# Nanobody design against the Marinilabiliaceae nucleoside diphosphate kinase regulator

Target, the nucleoside diphosphate kinase regulator (possibly one domain of it): MAIKQIVQQNGKVFSWNEKAITHKDYDKIMHLLREDVGKAHVSPSSLHRLYLFAVNSVKYDSNDIPKDVVTLNSEVLLANADHQRQLVKIVLPEKIHGRHDISVYSLLGLACIGSRESECLQVQHHNSKQKLFVEKIMFQPEKENVPYL

Starting nanobody, numbered sequentially like the target: QVQLVESGGGLVQAGDSLRLSCAASGRTSDIKMVAWFRQAPGKEREFVAAILRIIGFTYYADSVRGRFTISKDNAKNTVNLRMNSLKSEDTAIYYCAASENDPGPTYNRPSLYDYWGQGTQVTVSS

Predicted starting complex, target first:
């Protein structure tokens, strides 16, 4: 980890290779995917991307997940290349309700879930690519002992 | 609070182009998505196009893809809809809408938008 931190710190513009997820969020996401397969309200590519995130991510118990990982219901400050900022909360689609909510199926939600604070994300839509920075995690349910959210 | 004001509507002939503008004022920093909807007489509001504010990605209804272009001007706090190759079925009141949320796949549902403009009439004569 210390060696990884030193080498990877020279890449402030370098994305982390590994994503992380709690077992609890994994179960929620797999349930969501099973309910949405074949339905018209979600694209097959969004389903596939979320599935790949869930199965390929490093799994942690909620008590053990690093505090700098974006989890479901985390509140995250994002910045674009022009340093414009937006606060977002990544939620399951049926939970879109409050201010700043983005669906885990959204382009930004798919890019942010499981990523780390200070990570530079590449977000792609068709032939367009844009950089997005996970500037700060303002609230993580696991850190605040409310993982049942 | 956010106020949205549309402009640019009018009467045109089929095949013409028209540019709508949506000016946003108030507390606009929390807006994640801006969209255009339209409503013809006796019909439900239907989705036309949307743009994500932070990275400029766009979405279109199938009926307008390739003919309409949504864009943003962050300096002016405006979102524009350029409508080319207009058809009589494009006749409607066009509404600008804004959301503090990003619903992902359900971006086309009017109920997910927090703020609405008053609308601007577009009439396409044959």
């Amino acid at each position: 980890m210390a060696i990884k931190q030193i080498v990877q710190q020279n890449g402030k513009v370098f994305s982390w290779n590994e994503k992380a997820i709690t077992h609890k969020d994994y179960d929620k996401i797999m349930h969501l995917l099973r309910e949405d397969v074949g339905k018209a309200h979600v694209s097959p590519s969004s389903l596939h991307r979320l599935y790949l995130f869930a199965v390929n991510s490093v799994k942690y118990d909620s008590n053990d997940i690093p505090k700098d990982v974006v989890t479901l219901n985390s509140e995250v400050l994002l910045a674009n290349a022009d340093h414009q900022r937006q606060l977002v909360k990544i939620v399951l689609p049926e939970k879109i309700h409050g201010r700043h909510d983005i669906s885990v199926y959204s382009l930004l939600g798919l890019a942010c879930i499981g990523s780390r604070e200070s990570e530079c994300l590449q977000v792609q839509h068709h032939n367009s690519k844009q950089k997005l920075f996970v500037e700060k995690i303002m609230f993580q349910p696991e850190k605040e002992n409310v993982p049942y959210l | 609070q956010v106020q949205l004001v549309e402009s640019g509507g009018g009467l045109v002939q089929a095949g013409d182009s028209l540019r709508l503008s949506c000016a946003a004022s108030g507390r606009t920093s929390d807006i994640k998505m801006v969209a255009w909807f339209r409503q013809a007489p006796g019909k439900e509001r239907e989705f036309v196009a949307a743009i994500l504010r932070i990275i400029g990605f766009t979405y279109y209804a199938d009926s307008v893809r390739g003919r309409f272009t949504i864009s943003k001007d962050n300096a002016k706090n405006t979102v524009n809809l350029r409508m080319n190759s207009l058809k009589s079925e494009d006749t409607a009141i066009y509404y600008c809408a804004a959301s503090e949320n990003d619903p992902g796949p359900t971006y086309n549902r009017p109920s997910l938008y927090d703020y609405w403009g008053q609308g601007t009439q577009v009439t396409v004569s044959s």

All structures, and all verdicts on whether a change helps, harms or preserves binding, are computed rather than measured.

## D30T and G104A

In silico, the D30T/G104A mutant's affinity falls far below that of the starting design. Beforehand, CDR1 residue D30 forms a salt bridge with target R99 and rests against target H100, while G104 in CDR3 only grazes the target. The mutant has no reliable pose. Threonine gives up the charge pairing and alanine restricts the loop's backbone, so either could be responsible.

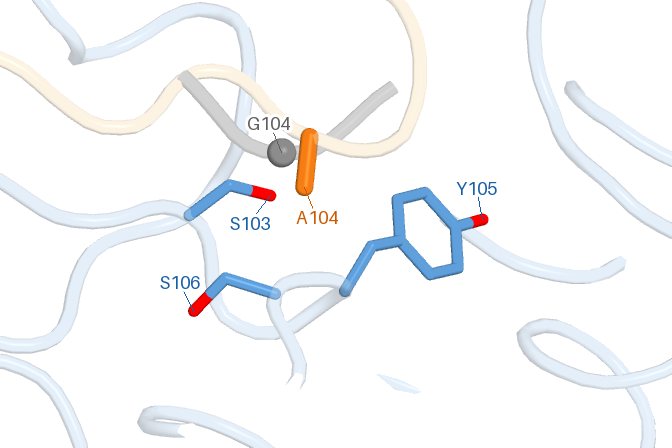
G104A beside target S103, Y105 and S106, with the old side chain gray, the new one orange and target residues blue. Only one of the repeated predictions is pictured each time, with dashes for its possible hydrogen bonds; only those that persist from model to model count as bonds in the text.

## N101K and D102H

The sequence containing N101K and D102H is predicted to bind much more loosely than the running best, still the starting design. In CDR3, N101 hydrogen-bonds to the backbone of target G98, H100 and D101, and D102 pairs backbone to backbone with target D101 and S103. The mutant adopts a different pose, where K101 has no stable partner and H102 meets target Y51 and V55. The bulkier pair probably cannot fit the original close pairing.

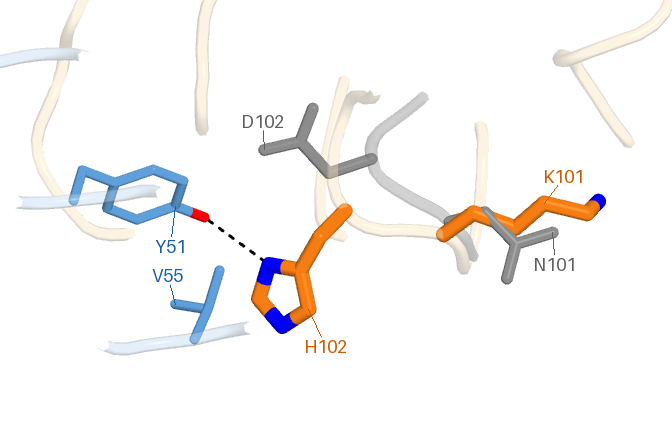
N101K and D102H with target Y51 and V55, the old binder overlaid on the new pose.

## F57H and P103T

F57H and P103T together make no appreciable difference to predicted binding, so neither is kept. In CDR2, F57 lies against target L107, V123, Q124, H125, S128 and Q130. Histidine covers only L107 and H125 of these but adds a hydrogen bond to H125, which may offset the smaller footprint. In CDR3, T103 settles against target I96, which proline only brushes.

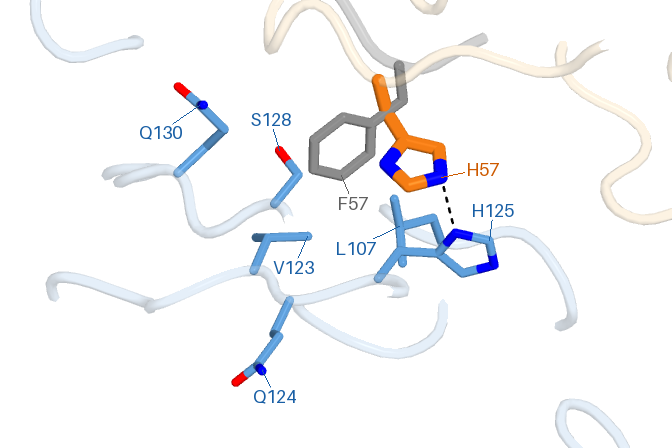
F57H among target L107, V123, H125 and Q130.

## K32Y and I55M

Versus the running best, the K32Y/I55M mutant is predicted to be the stronger binder, and both changes carry forward. CDR1 residue K32 hydrogen-bonds to target H100 and the backbone of L87. Tyrosine drops those bonds, stays against target Q86 and reaches I102 and L108, a greasy surface that plausibly suits a ring better than a charge.

In CDR2, M55 retains target L108 and Q130 while trading V123 for L132. Binder R53 also gains a hydrogen bond to the backbone of target R85. The benefit cannot yet be assigned to either change.

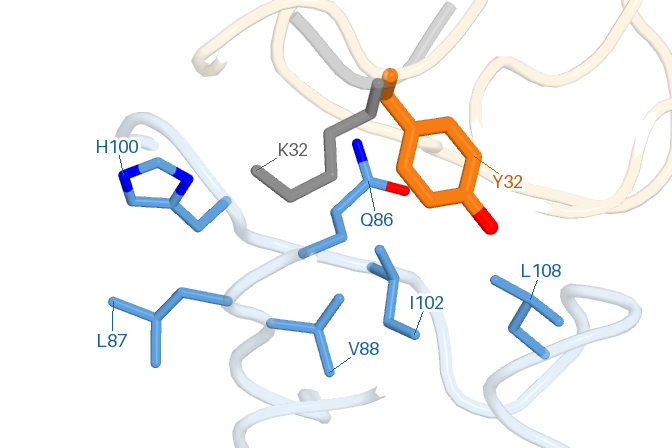
K32Y with target Q86, H100, I102 and L108.

## I54Y and M55V

In silico, affinity declines sharply with I54Y and M55V. Binder I54 sits against target N80, Q84 and Q86, with a backbone hydrogen bond to N80, whereas tyrosine holds only Q86. Shortening M55 to valine keeps target L108 but loses Q130 and L132. Hydrogen bonds from binder I31, R53 and N74 vanish too, suggesting that an oversized residue beside an undersized one unseats CDR2 and its neighbours.

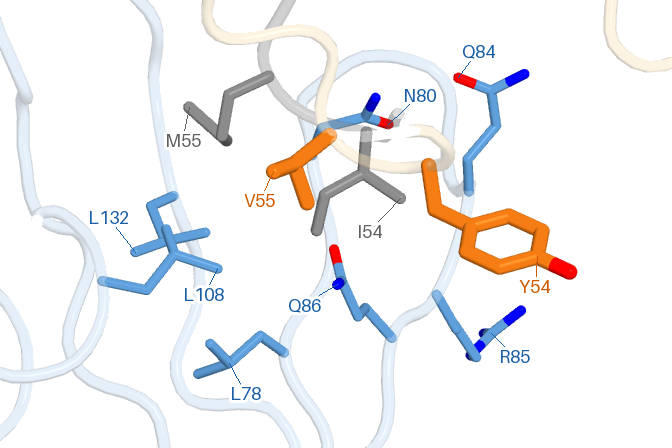
I54Y and M55V near target N80, Q84, Q86, L108 and L132.

## F57S and D102K

The sequence containing F57S and D102K is expected to bind far more loosely, and no dependable pose emerges. Serine removes the ring that covers target L107, V123 and H125. Lysine puts a long, positive side chain where binder D102 fits against target I102 and S106. Both sites are disturbed at once, so their effects cannot be separated.

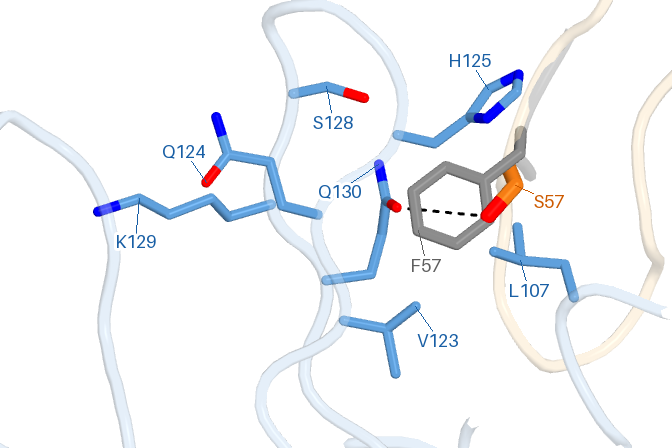
F57S with target L107, V123, H125 and Q130.

## E100Y and D102V

E100Y and D102V make the binder's predicted binding much worse, again leaving the pose uncertain. Binder E100 lies against target R99 and pairs with the backbone of H100, while binder D102 continues that pairing along target D101 and S103. Although these bonds use main-chain atoms, a bulky ring or a branched side chain may keep the chains from lining up.

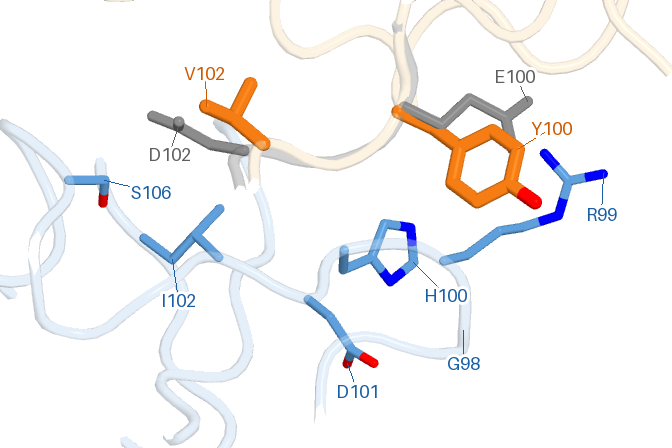
E100Y and D102V along target R99, H100, D101 and I102.

## M55I and P105D

Versus the running best, the M55I/P105D mutant is predicted to bind more strongly, and it takes over. The restored isoleucine holds target L108, Q130 and L132 and regains V123, so its branched shape seems to fill this largely hydrophobic site well. In CDR3, D105 rests on target H41, where proline only skims S43, S46 and Y105. Binder R53 adds a hydrogen bond to target Q86.

With position 55 back at its starting residue, Y32 looks like the useful part of the earlier K32Y/I55M pair.

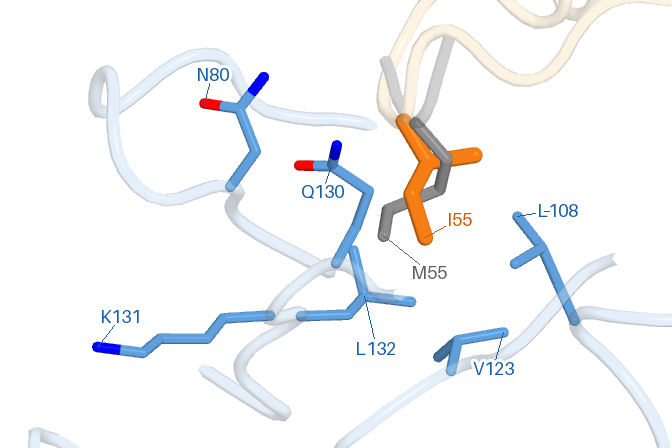
M55I among target L108, V123, Q130 and L132.

## I54L and E100T

In silico, the I54L/E100T mutant's affinity improves over the running best, and both changes are kept. L54 preserves the backbone hydrogen bond to target N80 and the contacts with R85 and Q86, but exchanges Q84 and L132 for L78 and A79. Leucine branches farther from the backbone, which may let it reach that part of the target's strand.

T100, like glutamate, lies against target R99 and bonds to the backbone of H100, so a negative charge appears unnecessary there. The contacts do not reveal which change brings the gain.

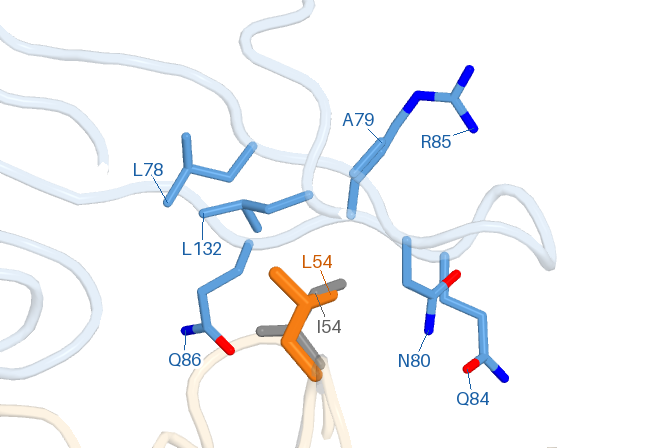
I54L with target L78, A79, N80, R85 and Q86.

## S29T and Y59L

The sequence containing S29T and Y59L is modelled as binding more loosely. Binder Y59 lies against target H125, which leucine hardly reaches, so a flat ring may be the better partner for that histidine. In CDR1, S29 has only a glancing contact with target Q86, and threonine has no lasting one. Binder R53 also loses its hydrogen bond to Q86.

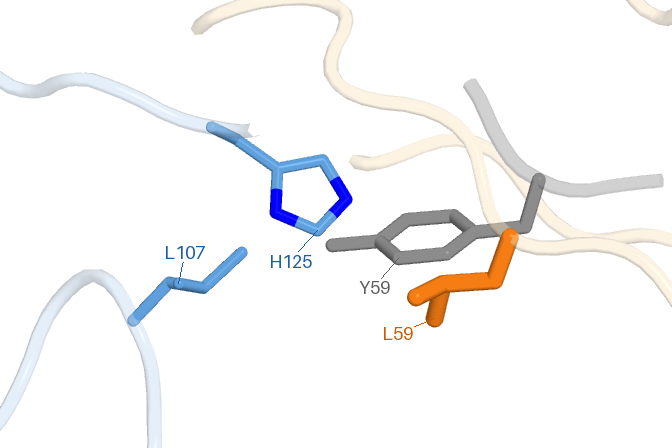
Y59L near target L107 and H125.

## R53L and N101S

R53L and N101S make the design bind worse in the prediction. CDR2 residue R53 hydrogen-bonds to target Q86 and the backbone of R85, which leucine's side chain cannot do. Binder N101 bonds to the backbone of target G98 and rests on D101, while the shorter serine only grazes them. Both changes remove polar contacts, and either could account for the decline.

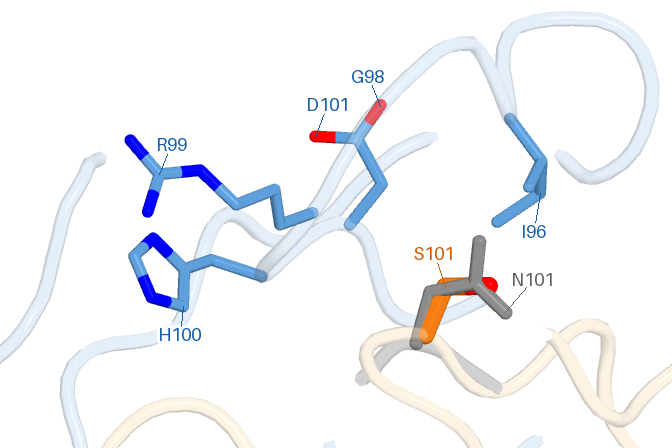
N101S beside target I96, G98 and D101.

## T100L and N101L

Versus the running best, the T100L/N101L mutant is expected to be a much weaker binder. L100 loses the contact with target R99 and the backbone bond to H100. L101 touches target I96 but lacks the amide that bonds to G98. Neighbouring binder D102 also loses its backbone pairing with target D101, suggesting that the leucines pry this stretch of CDR3 away from a mostly polar surface.

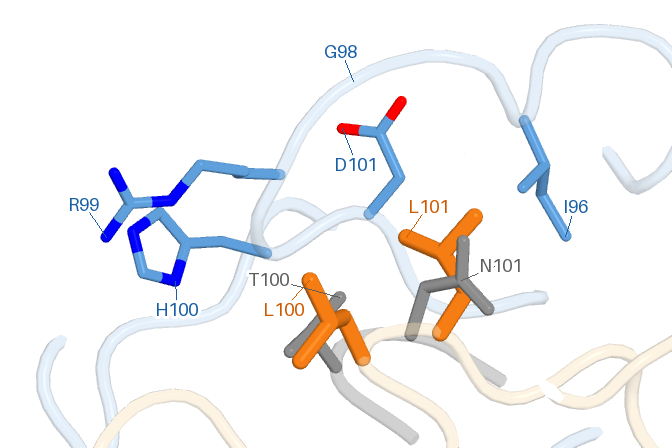
T100L and N101L along target I96, G98, R99, H100 and D101.

## R53G and D105P

In silico, affinity drops steeply with R53G and D105P. Glycine gives up the arginine's hydrogen bonds to target R85 and Q86 and may make CDR2 floppier. P105 meets target S46, replacing aspartate's by now faint contact with H41. The losses spread to other loops, as binder D30 leaves target H100 and binder N101 loses its bond to target G98.

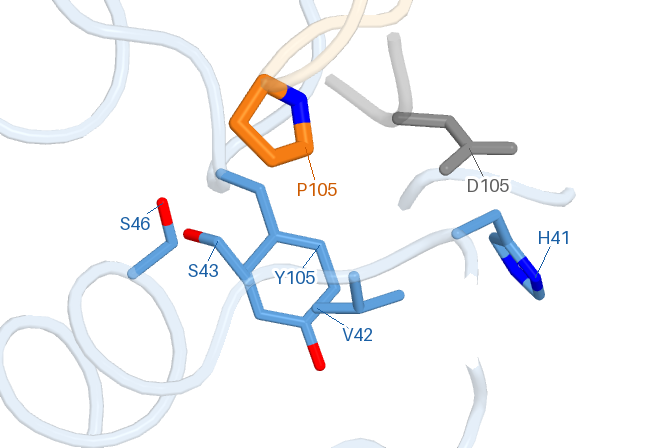
D105P near target H41, S43 and S46, the old binder overlaid on the new pose.

## I31S and F57L

The sequence containing I31S and F57L is predicted to bind more loosely. L57 retains target V123, H125, S128 and Q130 but misses L107 and Q124, so it may be an incomplete substitute for the ring. In CDR1, S31 gains a backbone hydrogen bond to target Q86, which isoleucine only skims, but binder R53 loses its own bond to that glutamine.

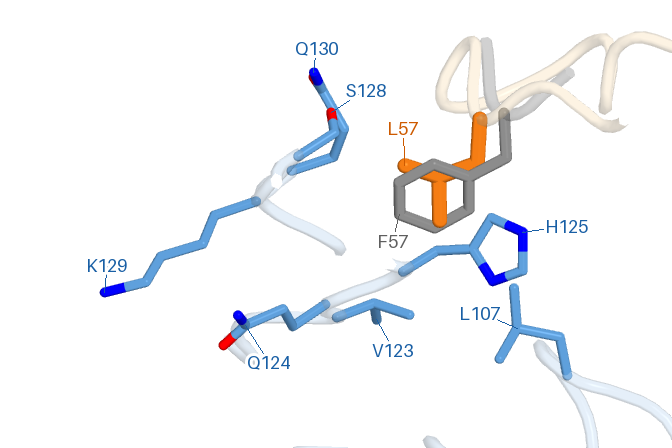
F57L with target L107, V123, Q124 and H125.

## L54I and D105P

L54I and D105P leave predicted binding about the same, and the running best stands. I54 keeps the backbone bond to target N80 and shifts from L78 and A79 back to Q84 and L132. Proline at 105, like aspartate, hardly touches target H41. Because D105P is tolerated here, R53G is the likelier cause of the earlier steep drop.

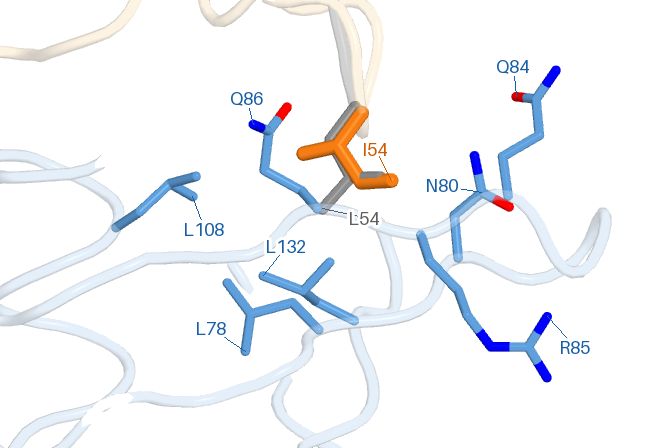
L54I among target L78, N80, Q84, Q86 and L132.

## R53K and P103A

Versus the running best, the R53K/P103A mutant is computed to be about as good a binder, and it is not adopted. A103, like proline, only brushes target I96 and S103. K53 makes no persistent contact, so arginine's hydrogen bonds to target R85 and Q86 appear dispensable. The contacts do not explain why lysine is tolerated when the leucine and glycine mutants fare worse, though it does preserve length and positive charge.

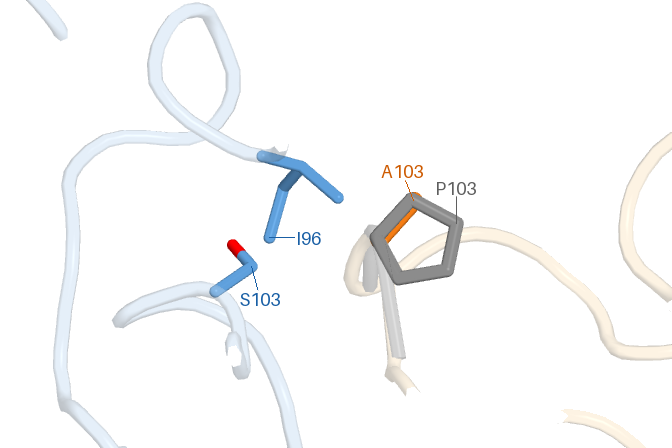
P103A beside target I96 and S103.

## F57W and G104P

In silico, the F57W/G104P mutant's affinity falls far below the running best, with no trustworthy pose. Tryptophan may be too large for the site that binder F57 occupies between target L107, V123 and H125. Proline may deny CDR3 a backbone shape that G104 allows near target S103 and S106. Both mutants that replace this glycine lose their pose, although each carries another change.

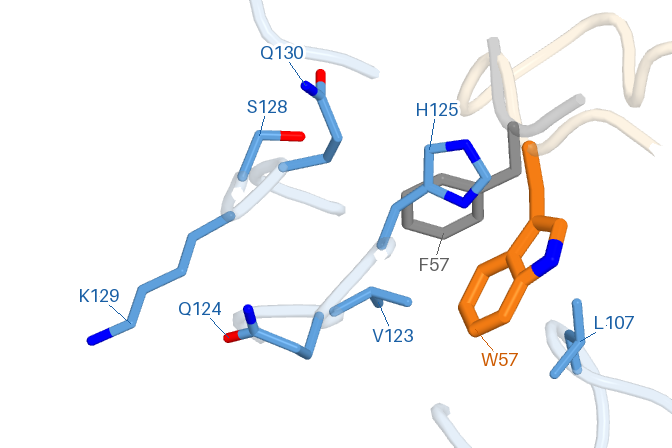
F57W among target L107, V123, H125 and Q130.

## L54M and N101S

The sequence containing L54M and N101S is expected to bind more loosely. M54 keeps all of leucine's contacts and adds target Q84, while S101 again loses the hydrogen bond to target G98. With position 54 apparently well seated and both N101S mutants predicted to be weaker, the missing asparagine is the more plausible cause.

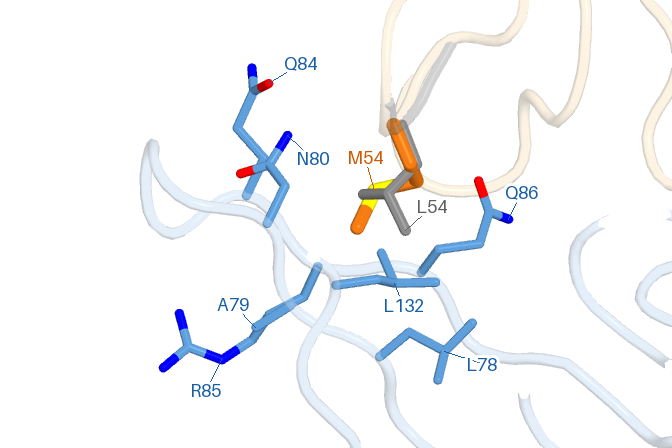
L54M with target L78, A79, N80, Q84 and Q86.

## The final design

The best design overall emerges from the I54L/E100T mutant and is predicted to bind far better than the start, with a confidently modelled interface. It carries K32Y, I54L, E100T and P105D.

Final sequence: QVQLVESGGGLVQAGDSLRLSCAASGRTSDIYMVAWFRQAPGKEREFVAAILRLIGFTYYADSVRGRFTISKDNAKNTVNLRMNSLKSEDTAIYYCAASTNDPGDTYNRPSLYDYWGQGTQVTVSS

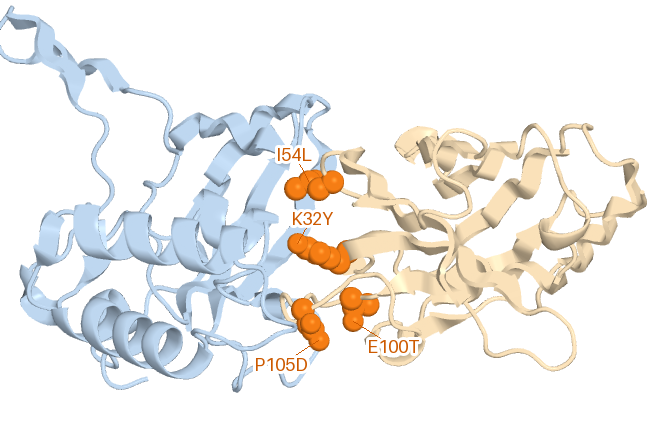
The whole final complex, with the target pale blue, the binder pale orange and side chains that differ from the start as orange spheres.

## What this target wants from a binder

The predictions favor well-fitted hydrophobic side chains in CDR1 and CDR2, although changes come in pairs and individual preferences are inferred. Binder Y32 covers target I102 and L108. Leucine or isoleucine at 54 fits along target N80, R85 and Q86, and isoleucine at 55 fills the site by target L108 and V123. Position 57 suits a single ring against target L107 and H125, either phenylalanine or possibly histidine, with binder Y59 also resting on H125.

On the polar side, the predictions favor keeping binder T100, N101 and D102, which hydrogen-bond to the target backbone from G98 to S103. They also favor binder D30 opposite target R99, a long basic residue at 53 and glycine at 104. Binder positions 103 and 105 seem more forgiving.

The changes to avoid are those found in mutants with weaker predicted binding: large hydrophobic residues at 100, replacements for N101, D102 or G104, leucine or glycine at 53, tyrosine at 54 with valine at 55, serine, leucine or tryptophan at 57, and leucine at 59.